Fitting a minibinder to a D-Ala-D-Ala carboxypeptidase family protein

A proline sits just past two glycines and an alanine in one loop of our target, a D-Ala-D-Ala carboxypeptidase family metallohydrolase from Pseudomonadota. Our 77-residue, three-helix minibinder rests against this proline, a nearby short helix and the surrounding loops.

The target sequence: MMILRSEYARPHFRWDELRCRGCNGSCSYSVDGKPLANPTERSLDKLEALRVALGVPLHLNSASRCPLHNARVGGAPLSQHRATSTLQSTAFDIMLTKGIDKWELIRAAEEVGFGGIGVNYRSFVHVDDRGHKARW

The starting binder: QLSPGEQQKRLLERFEELGREDLFLEFQDELEEEYEALEAEYEARGGSEEDYKEMEKENEKLFERFAERMEEVLASQ

The two are predicted to dock like this:
Amino acid sequence: MMILRSEYARPHFRWDELRCRGCNGSCSYSVDGKPLANPTERSLDKLEALRVALGVPLHLNSASRCPLHNARVGGAPLSQHRATSTLQSTAFDIMLTKGIDKWELIRAAEEVGFGGIGVNYRSFVHVDDRGHKARW
Amino acid sequence: QLSPGEQQKRLLERFEELGREDLFLEFQDELEEEYEALEAEYEARGGSEEDYKEMEKENEKLFERFAERMEEVLASQ
């Protein structure tokens, strides 16, 4: 059994890359001087499975967003990126970096079971673990 | 026409101009409680795909009511 070091949320994803990008740990949603990260365990399992299935590093443009950051960036009021200390996020924006085929990413995201998949963006694909199928 | 996200962003900006982002956050906490209550109701119905689609429409109406309340607070300043 491999013991995951505390800086990792999953074998291929550090907590630091999952944190809200709206501050440097100074806002009221920050925990222990660090921006909030509170994704569900199930969404993290799917993200890790996606990474393993694709076999290449995934870089996140966004994961958890506190309510202030979500509002400031124009995110939806019910965005799956929203998180607080008691509300868990389920969403990840996966950058379309060199070496990532967009169609393969979408297909793998469906295969690992993400309910929400948003593809109407030039530089990333949005995935989330909502309880139903949504595509845009 | 503004999307709900754009409406929310502009409401936050107006509360920030007043130095009252604390009020915006209080509305966010209330809204989250109402969203959770709606989700529980629809899951008790079975949580089908049709249930979730209906829930999404109700959540939009809920946000619209909260946006109206926020506008009333802003107008009273």
């Amino acid at each position: 059994m491999m013991i995951l070091r505390s800086e990792y949320a999953r074998p291929h994803f550090r907590w630091d890359e999952l944190r809200c990008r709206g501050c440097n740990g100074s806002c009221s949603y920050s925990v222990d001087g660090k921006p909030l990260a509170n994704p569900t365990e199930r969404s993290l399992d799917k993200l890790e499975a996606l990474r393993v299935a694709l076999g290449v590093p995934l870089h996140l443009n966004s994961a958890s967003r506190c309510p202030l950051h979500n509002a400031r960036v124009g995110g939806a009021p019910l965005s799956q990126h929203r998180a607080t200390s008691t509300l868990q996020s389920t969403a990840f924006d996966i950058m379309l970096t060199k070496g990532i085929d967009k169609w393969e990413l979408i297909r793998a995201a469906e295969e690992v079971g993400f309910g929400g998949i948003g593809v109407n963006y030039r530089s990333f694909v949005h995935v989330d673990d909502r309880g139903h199928k949504a595509r845009w | 026409q503004l999307s709900p996200g754009e409406q929310q962003k502009r409401l936050l900006e107006r509360f920030e101009e007043l130095g009252r982002e604390d009020l915006f956050l209080e509305f966010q906490d209330e809204l989250e409680e109402e969203y959770e209550a709606l989700e529980a109701e629809y899951e008790a119905r079975g949580g089908s795909e049709e249930d979730y689609k209906e829930m999404e429409k109700e959540n939009e109406k809920l946000f619209e009511r909260f946006a109206e309340r926020m506008e009333e607070v802003l107008a009273s300043q």

All structures here are computed, and so is every verdict on whether binding rises, falls or holds; nothing is measured. Each variant is compared with the parent, the best design so far. Substitutions are always in the binder.

We begin with Y35Q and F63W. Y35, on the binder's second helix, packs against target L78, and F63, on the third, against the proline, P77. Computed binding goes up, and this variant becomes the parent. Q35 keeps L78 and adds a hydrogen bond to target R82, which gives up its salt bridge with binder E32. W63 stays on P77, while binder Q8 gains a hydrogen bond to the target's G75 backbone. Either substitution could be responsible.

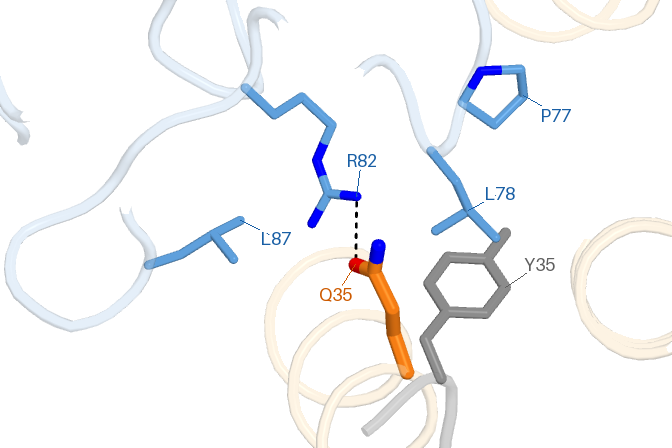
Y35Q near target P77, L78, R82 and L87, with the old side chain gray, the new one orange and the target blue. Dashes in these pictures mark polar contacts in a single prediction; only those that persist from model to model count as bonds in the text.

Next come Q8Y and Q35F. Q8, on the first helix, touches target A71 and P77 besides bonding to G75, and Q35 meets L78 and R82. The predicted effect is strongly negative. Both rings keep the packing, but both hydrogen bonds disappear, suggesting that packing alone is not enough.

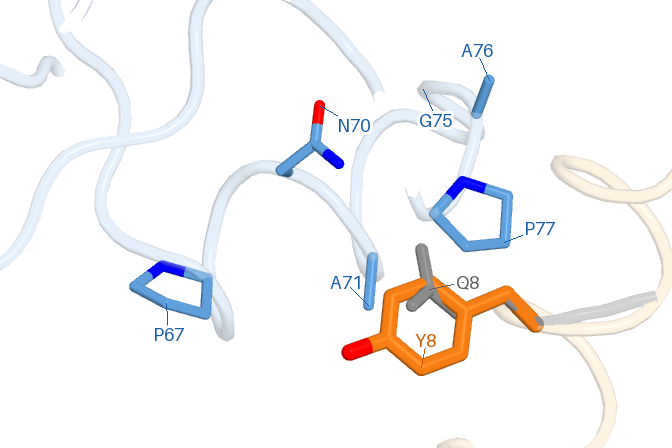
Q8Y beside target A71, G75 and P77.

Q8Y is then tried alone, again replacing the glutamine that reaches A71, G75 and P77. It is predicted to be very damaging. Tyrosine still touches A71 and P77 but misses G75. An amide can probably donate to that backbone from a position the longer, rigid tyrosine cannot match.

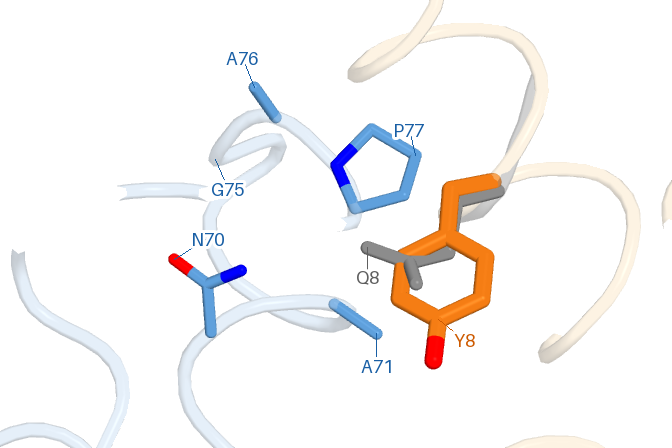
Q8Y with target N70, A71 and the G75 to P77 stretch.

P4V and Q8T change two first-helix residues that both lie against target P77. Computed binding drops sharply. V4 retains the proline, but T8 touches only A71, and binder E21 and Q35 lose their bonds to target R72 and R82. Threonine may be too short to reach the loop, though P4V could also contribute.

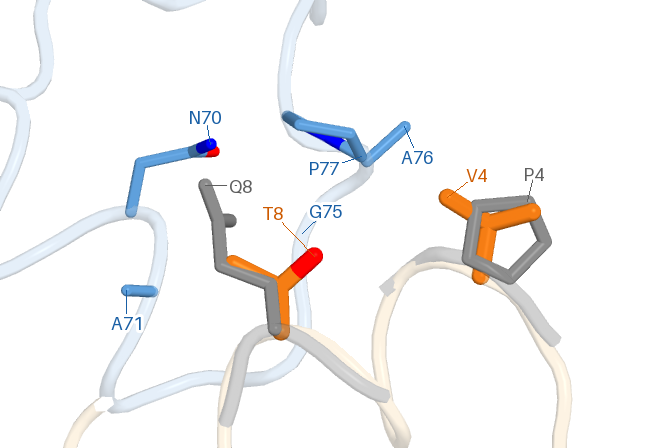
Q8T and P4V near target A71, G75 and P77.

E56N alters a third-helix glutamate that forms a salt bridge with target R130 and leans on H132. It is predicted to be tolerated, and the parent stays. N56 loses the bridge and only grazes H132, so this charge pair seems to add little.

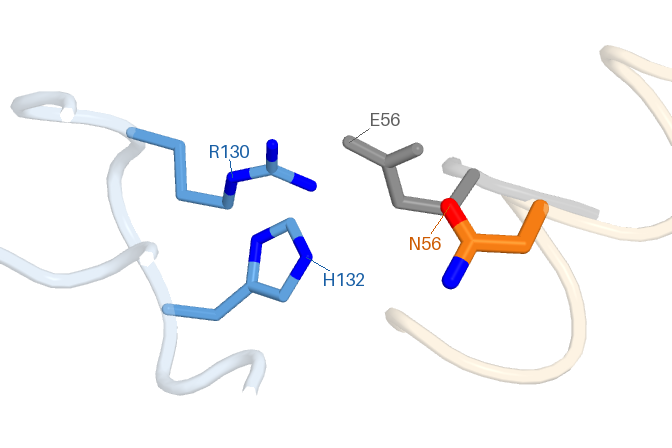
E56N beside target R130 and H132.

E49W and W63M replace third-helix residues that contact target H132 and P77, respectively. The predicted effect is strongly negative. The model cannot place this binder reliably, so there are no new contacts to read. Removing a ring from the proline and adding bulk near H132 are both possible causes.

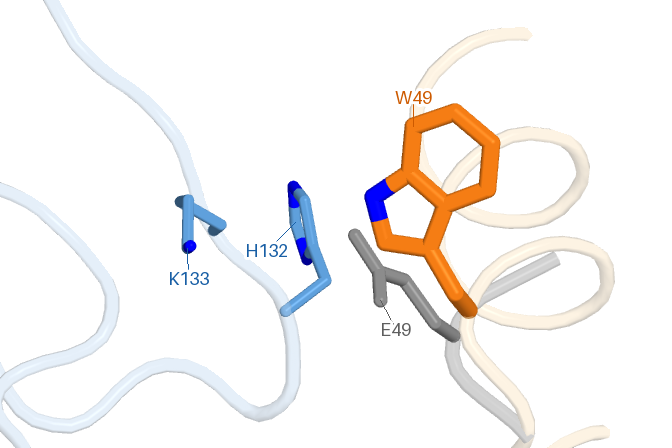
E49W near target H132 and K133, with the variant laid onto the parent's pose.

Another variant combines E32D and E56M. E32, on the second helix, hydrogen-bonds to target T84 and T86 and packs against L87, while E56 meets R130 and H132. Computed binding goes down. D32 trades its contacts for a salt bridge with R82, which loses its bond to binder Q35, and M56 hardly reaches H132. This variant alone cannot apportion the cost.

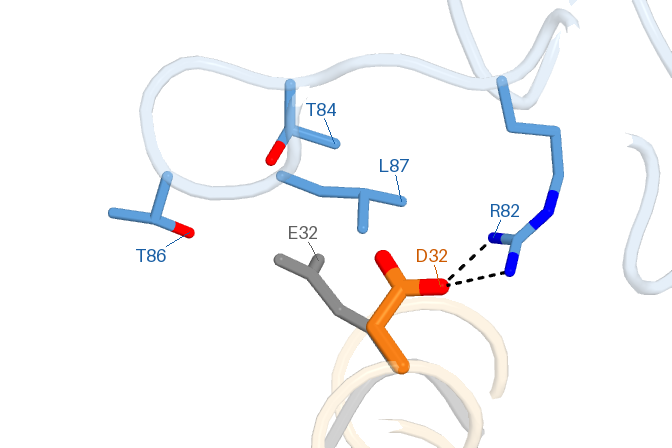
E32D among target R82, T84, T86 and L87.

Q8L and W63L put leucines in place of two residues that touch target P77, one of them also bonded to G75. The pair is predicted to be severely damaging, and no dependable pose emerges. Leucine offers neither an amide nor a flat ring, and either absence might matter.

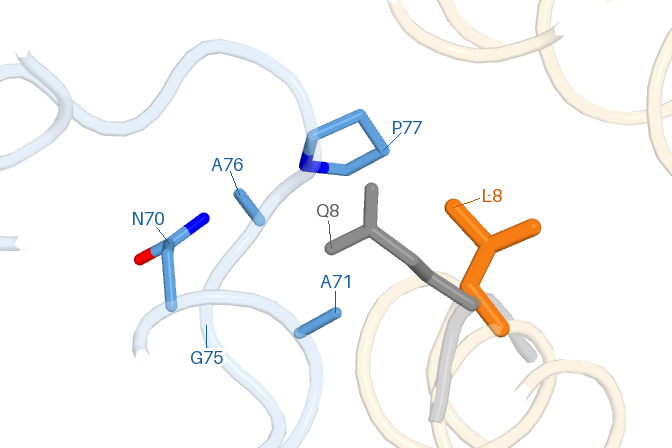
Q8L near target A71, G75 and P77.

L12E changes a first-helix leucine that sits against L68, A71 and R72 on the target's short helix. Computed binding falls steeply, again without a trustworthy pose. Although R72 might seem a good partner for glutamate, the likely problem is burying a charge against nonpolar L68 and A71.

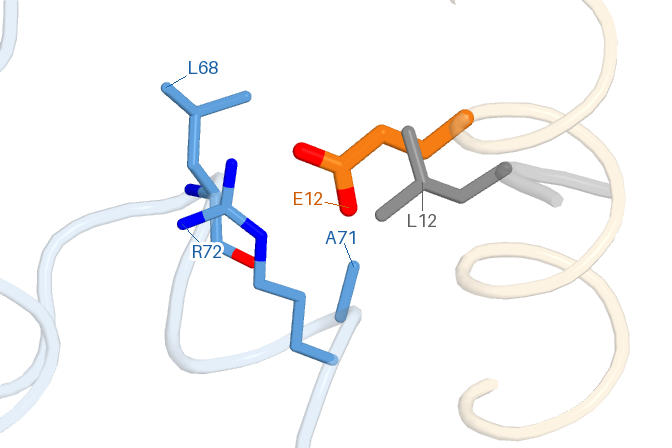
L12E facing target L68, A71 and R72.

Now E32D appears by itself, shortening the side chain that reaches target T84, T86 and L87. Computed binding is essentially unchanged, and the parent is kept. D32 again pairs with R82 at the expense of Q35's hydrogen bond, perhaps an even trade. The earlier drop therefore points to E56M or the combination, although the contacts do not explain why methionine would cost more than asparagine.

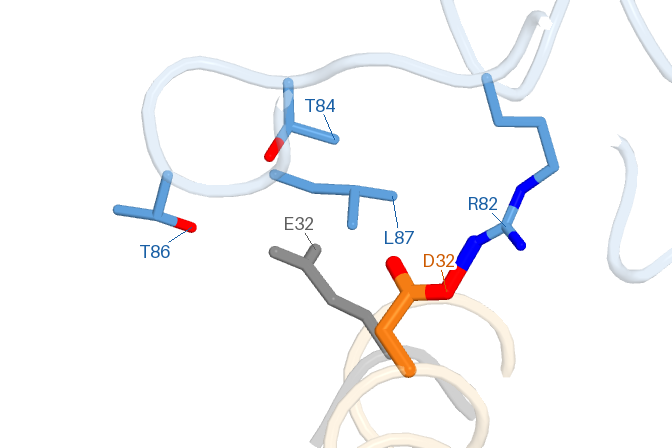
E32D with target R82, T84, T86 and L87.

Q8V and N59V replace the glutamine at target A71, G75 and P77 and a third-helix asparagine that rests on L78. The predicted effect is heavily negative. V8 touches only A71, V59 has no lasting target contact, and binder L12 loses R72. Short, branched side chains seem unable to span these gaps, but their separate effects are unknown.

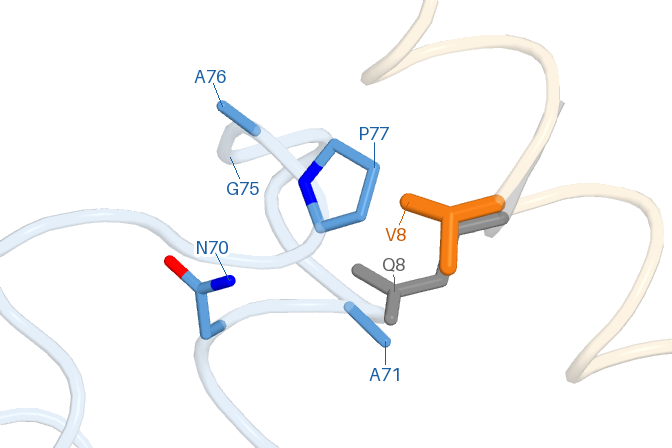
Q8V beside target A71, G75 and P77.

L25M concerns a second-helix leucine packed against target Y29 and L68. It is predicted to be advantageous and is carried into the new parent. Methionine keeps both contacts and adds S28, probably because its longer, flexible chain follows this surface more closely.

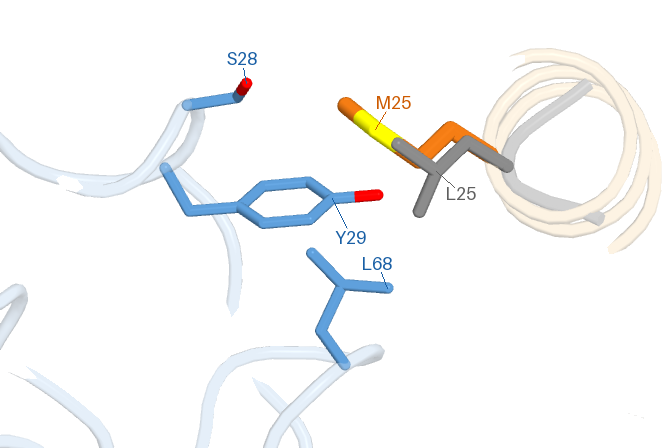
L25M against target S28, Y29 and L68.

Q35Y restores the starting tyrosine where glutamine touches target L78 and bonds to R82. Computed binding goes down a long way. Y35 keeps only L78, binder E32 leaves T84 and T86 for R82, and M25 loses S28. Since E32D also gives up the R82 hydrogen bond and the threonines at little predicted cost, the ring's bulk may be part of the trouble. The result suggests that Y35Q contributed to the first gain.

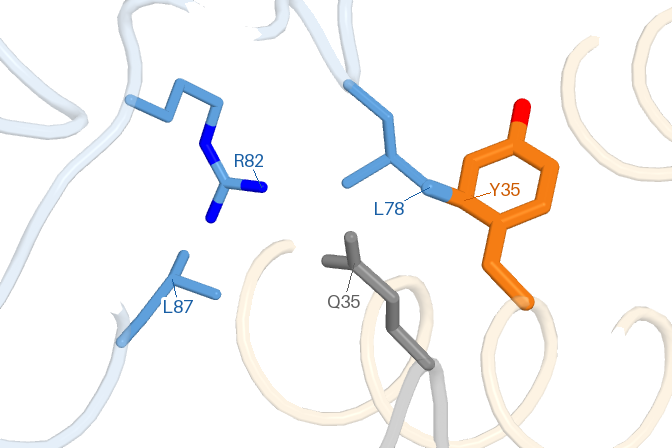
Q35Y near target L78, R82 and L87.

E21V is then paired with Q35Y. E21, on the second helix, touches target L68 and forms a salt bridge with R72, while Q35 contacts L78 and R82. The pair is predicted to be damaging, though less so than Q35Y alone. V21 keeps only L68, and Y35 brings the same losses as before. Binder Q28 gains a hydrogen bond to R82, which may soften the effect.

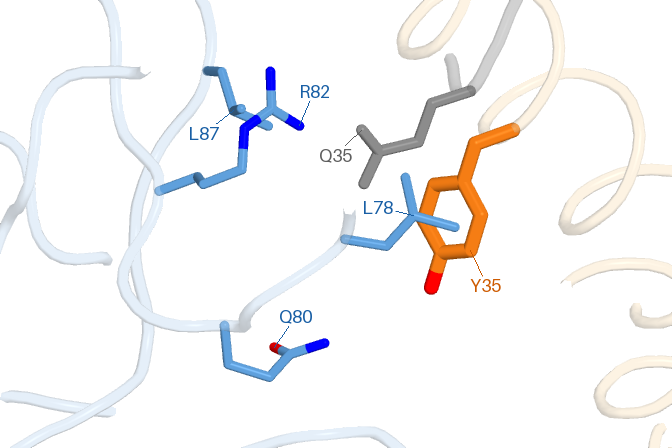
Q35Y with target L78, Q80, R82 and L87.

Q8N and K53R change the glutamine at target A71, G75 and P77 and a third-helix lysine lying against H132. The predicted effect is positive, and both enter the parent. N8 preserves the packing and the G75 hydrogen bond, and R53 stays on H132. Binder K9 also gains A71, and Q28 bonds to R82. A shorter amide may draw the first helix closer, or arginine may sit better on the histidine ring; the two are not separated.

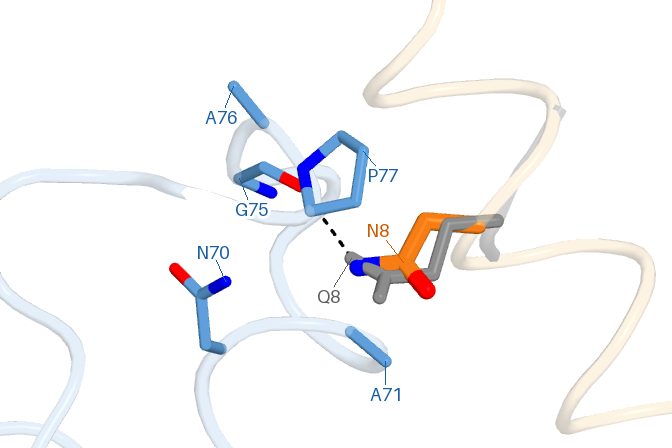
Q8N beside target A71, G75 and P77.

K9R and L12I modify the first helix, where K9 touches target A71, R72 and G74, and L12 touches L68, A71 and R72. The pair is predicted to be tolerated, without displacing the parent. I12 keeps all three contacts, while R9 loses A71 and binder E21 loses L68. Preserving nonpolar character at position 12 probably matters more than its exact branching.

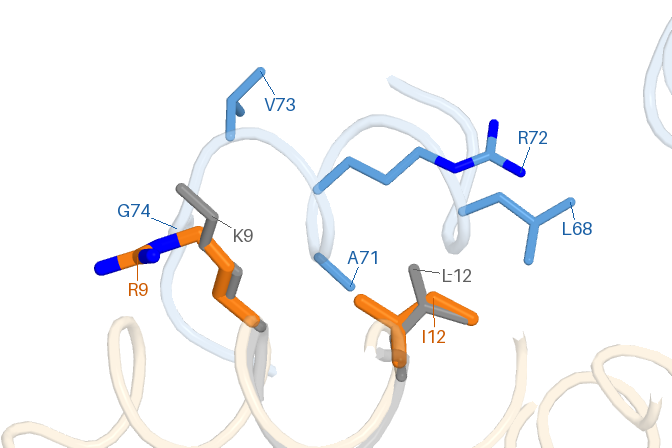
K9R and L12I near target L68, A71, R72 and G74.

F24G removes a second-helix ring that packs against target L68 and A71. Computed binding drops drastically, and the binder has no reliable placement. Glycine likely leaves a hole in the nonpolar contact and may also destabilize the helix.

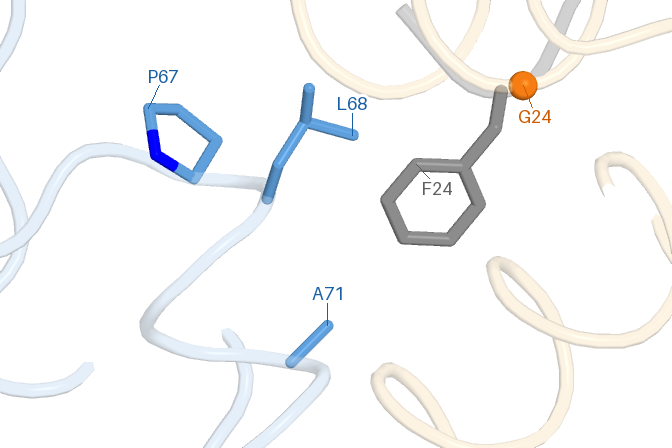
F24G near target P67, L68 and A71, with the variant laid onto the parent's pose.

The best design overall carries Q8N, L25M, Y35Q, K53R and F63W. Its predicted binding is far better than the starting binder's, and its interface is modelled with confidence.

Its sequence: QLSPGEQNKRLLERFEELGREDLFMEFQDELEEEQEALEAEYEARGGSEEDYREMEKENEKLWERFAERMEEVLASQ

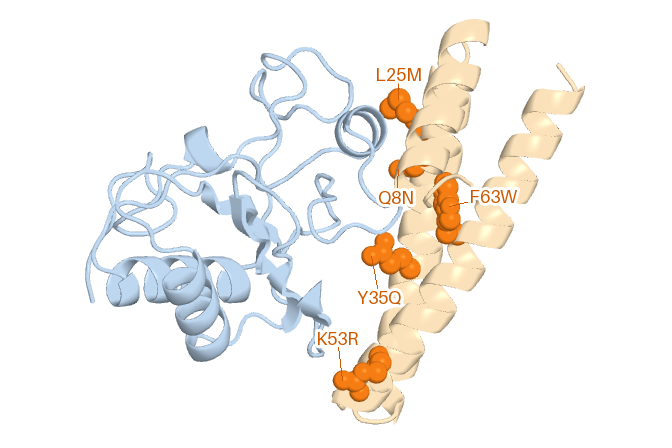
The final complex, with the target pale blue, the binder pale orange and the side chains that differ from the start as orange spheres.

For this target, the predictions favor nonpolar cover over L68 and A71: leucine or isoleucine at binder position 12, phenylalanine at 24, and methionine at 25, reaching on to target S28 and Y29. They also favor amides at two positions that combine packing with a hydrogen bond. Asparagine or glutamine at 8 meets target P77 and the G75 backbone, and glutamine at 35 meets L78 and R82. An aromatic ring at 63 over P77 looks worth keeping, though it was never changed alone.

There is more predicted freedom at binder position 32, which accepts either acid, and at 56, which accepts asparagine. The changes to avoid are a negative charge at 12, glycine at 24, a ring at 35, and side chains at 8 that cannot bond to the target's glycine backbone.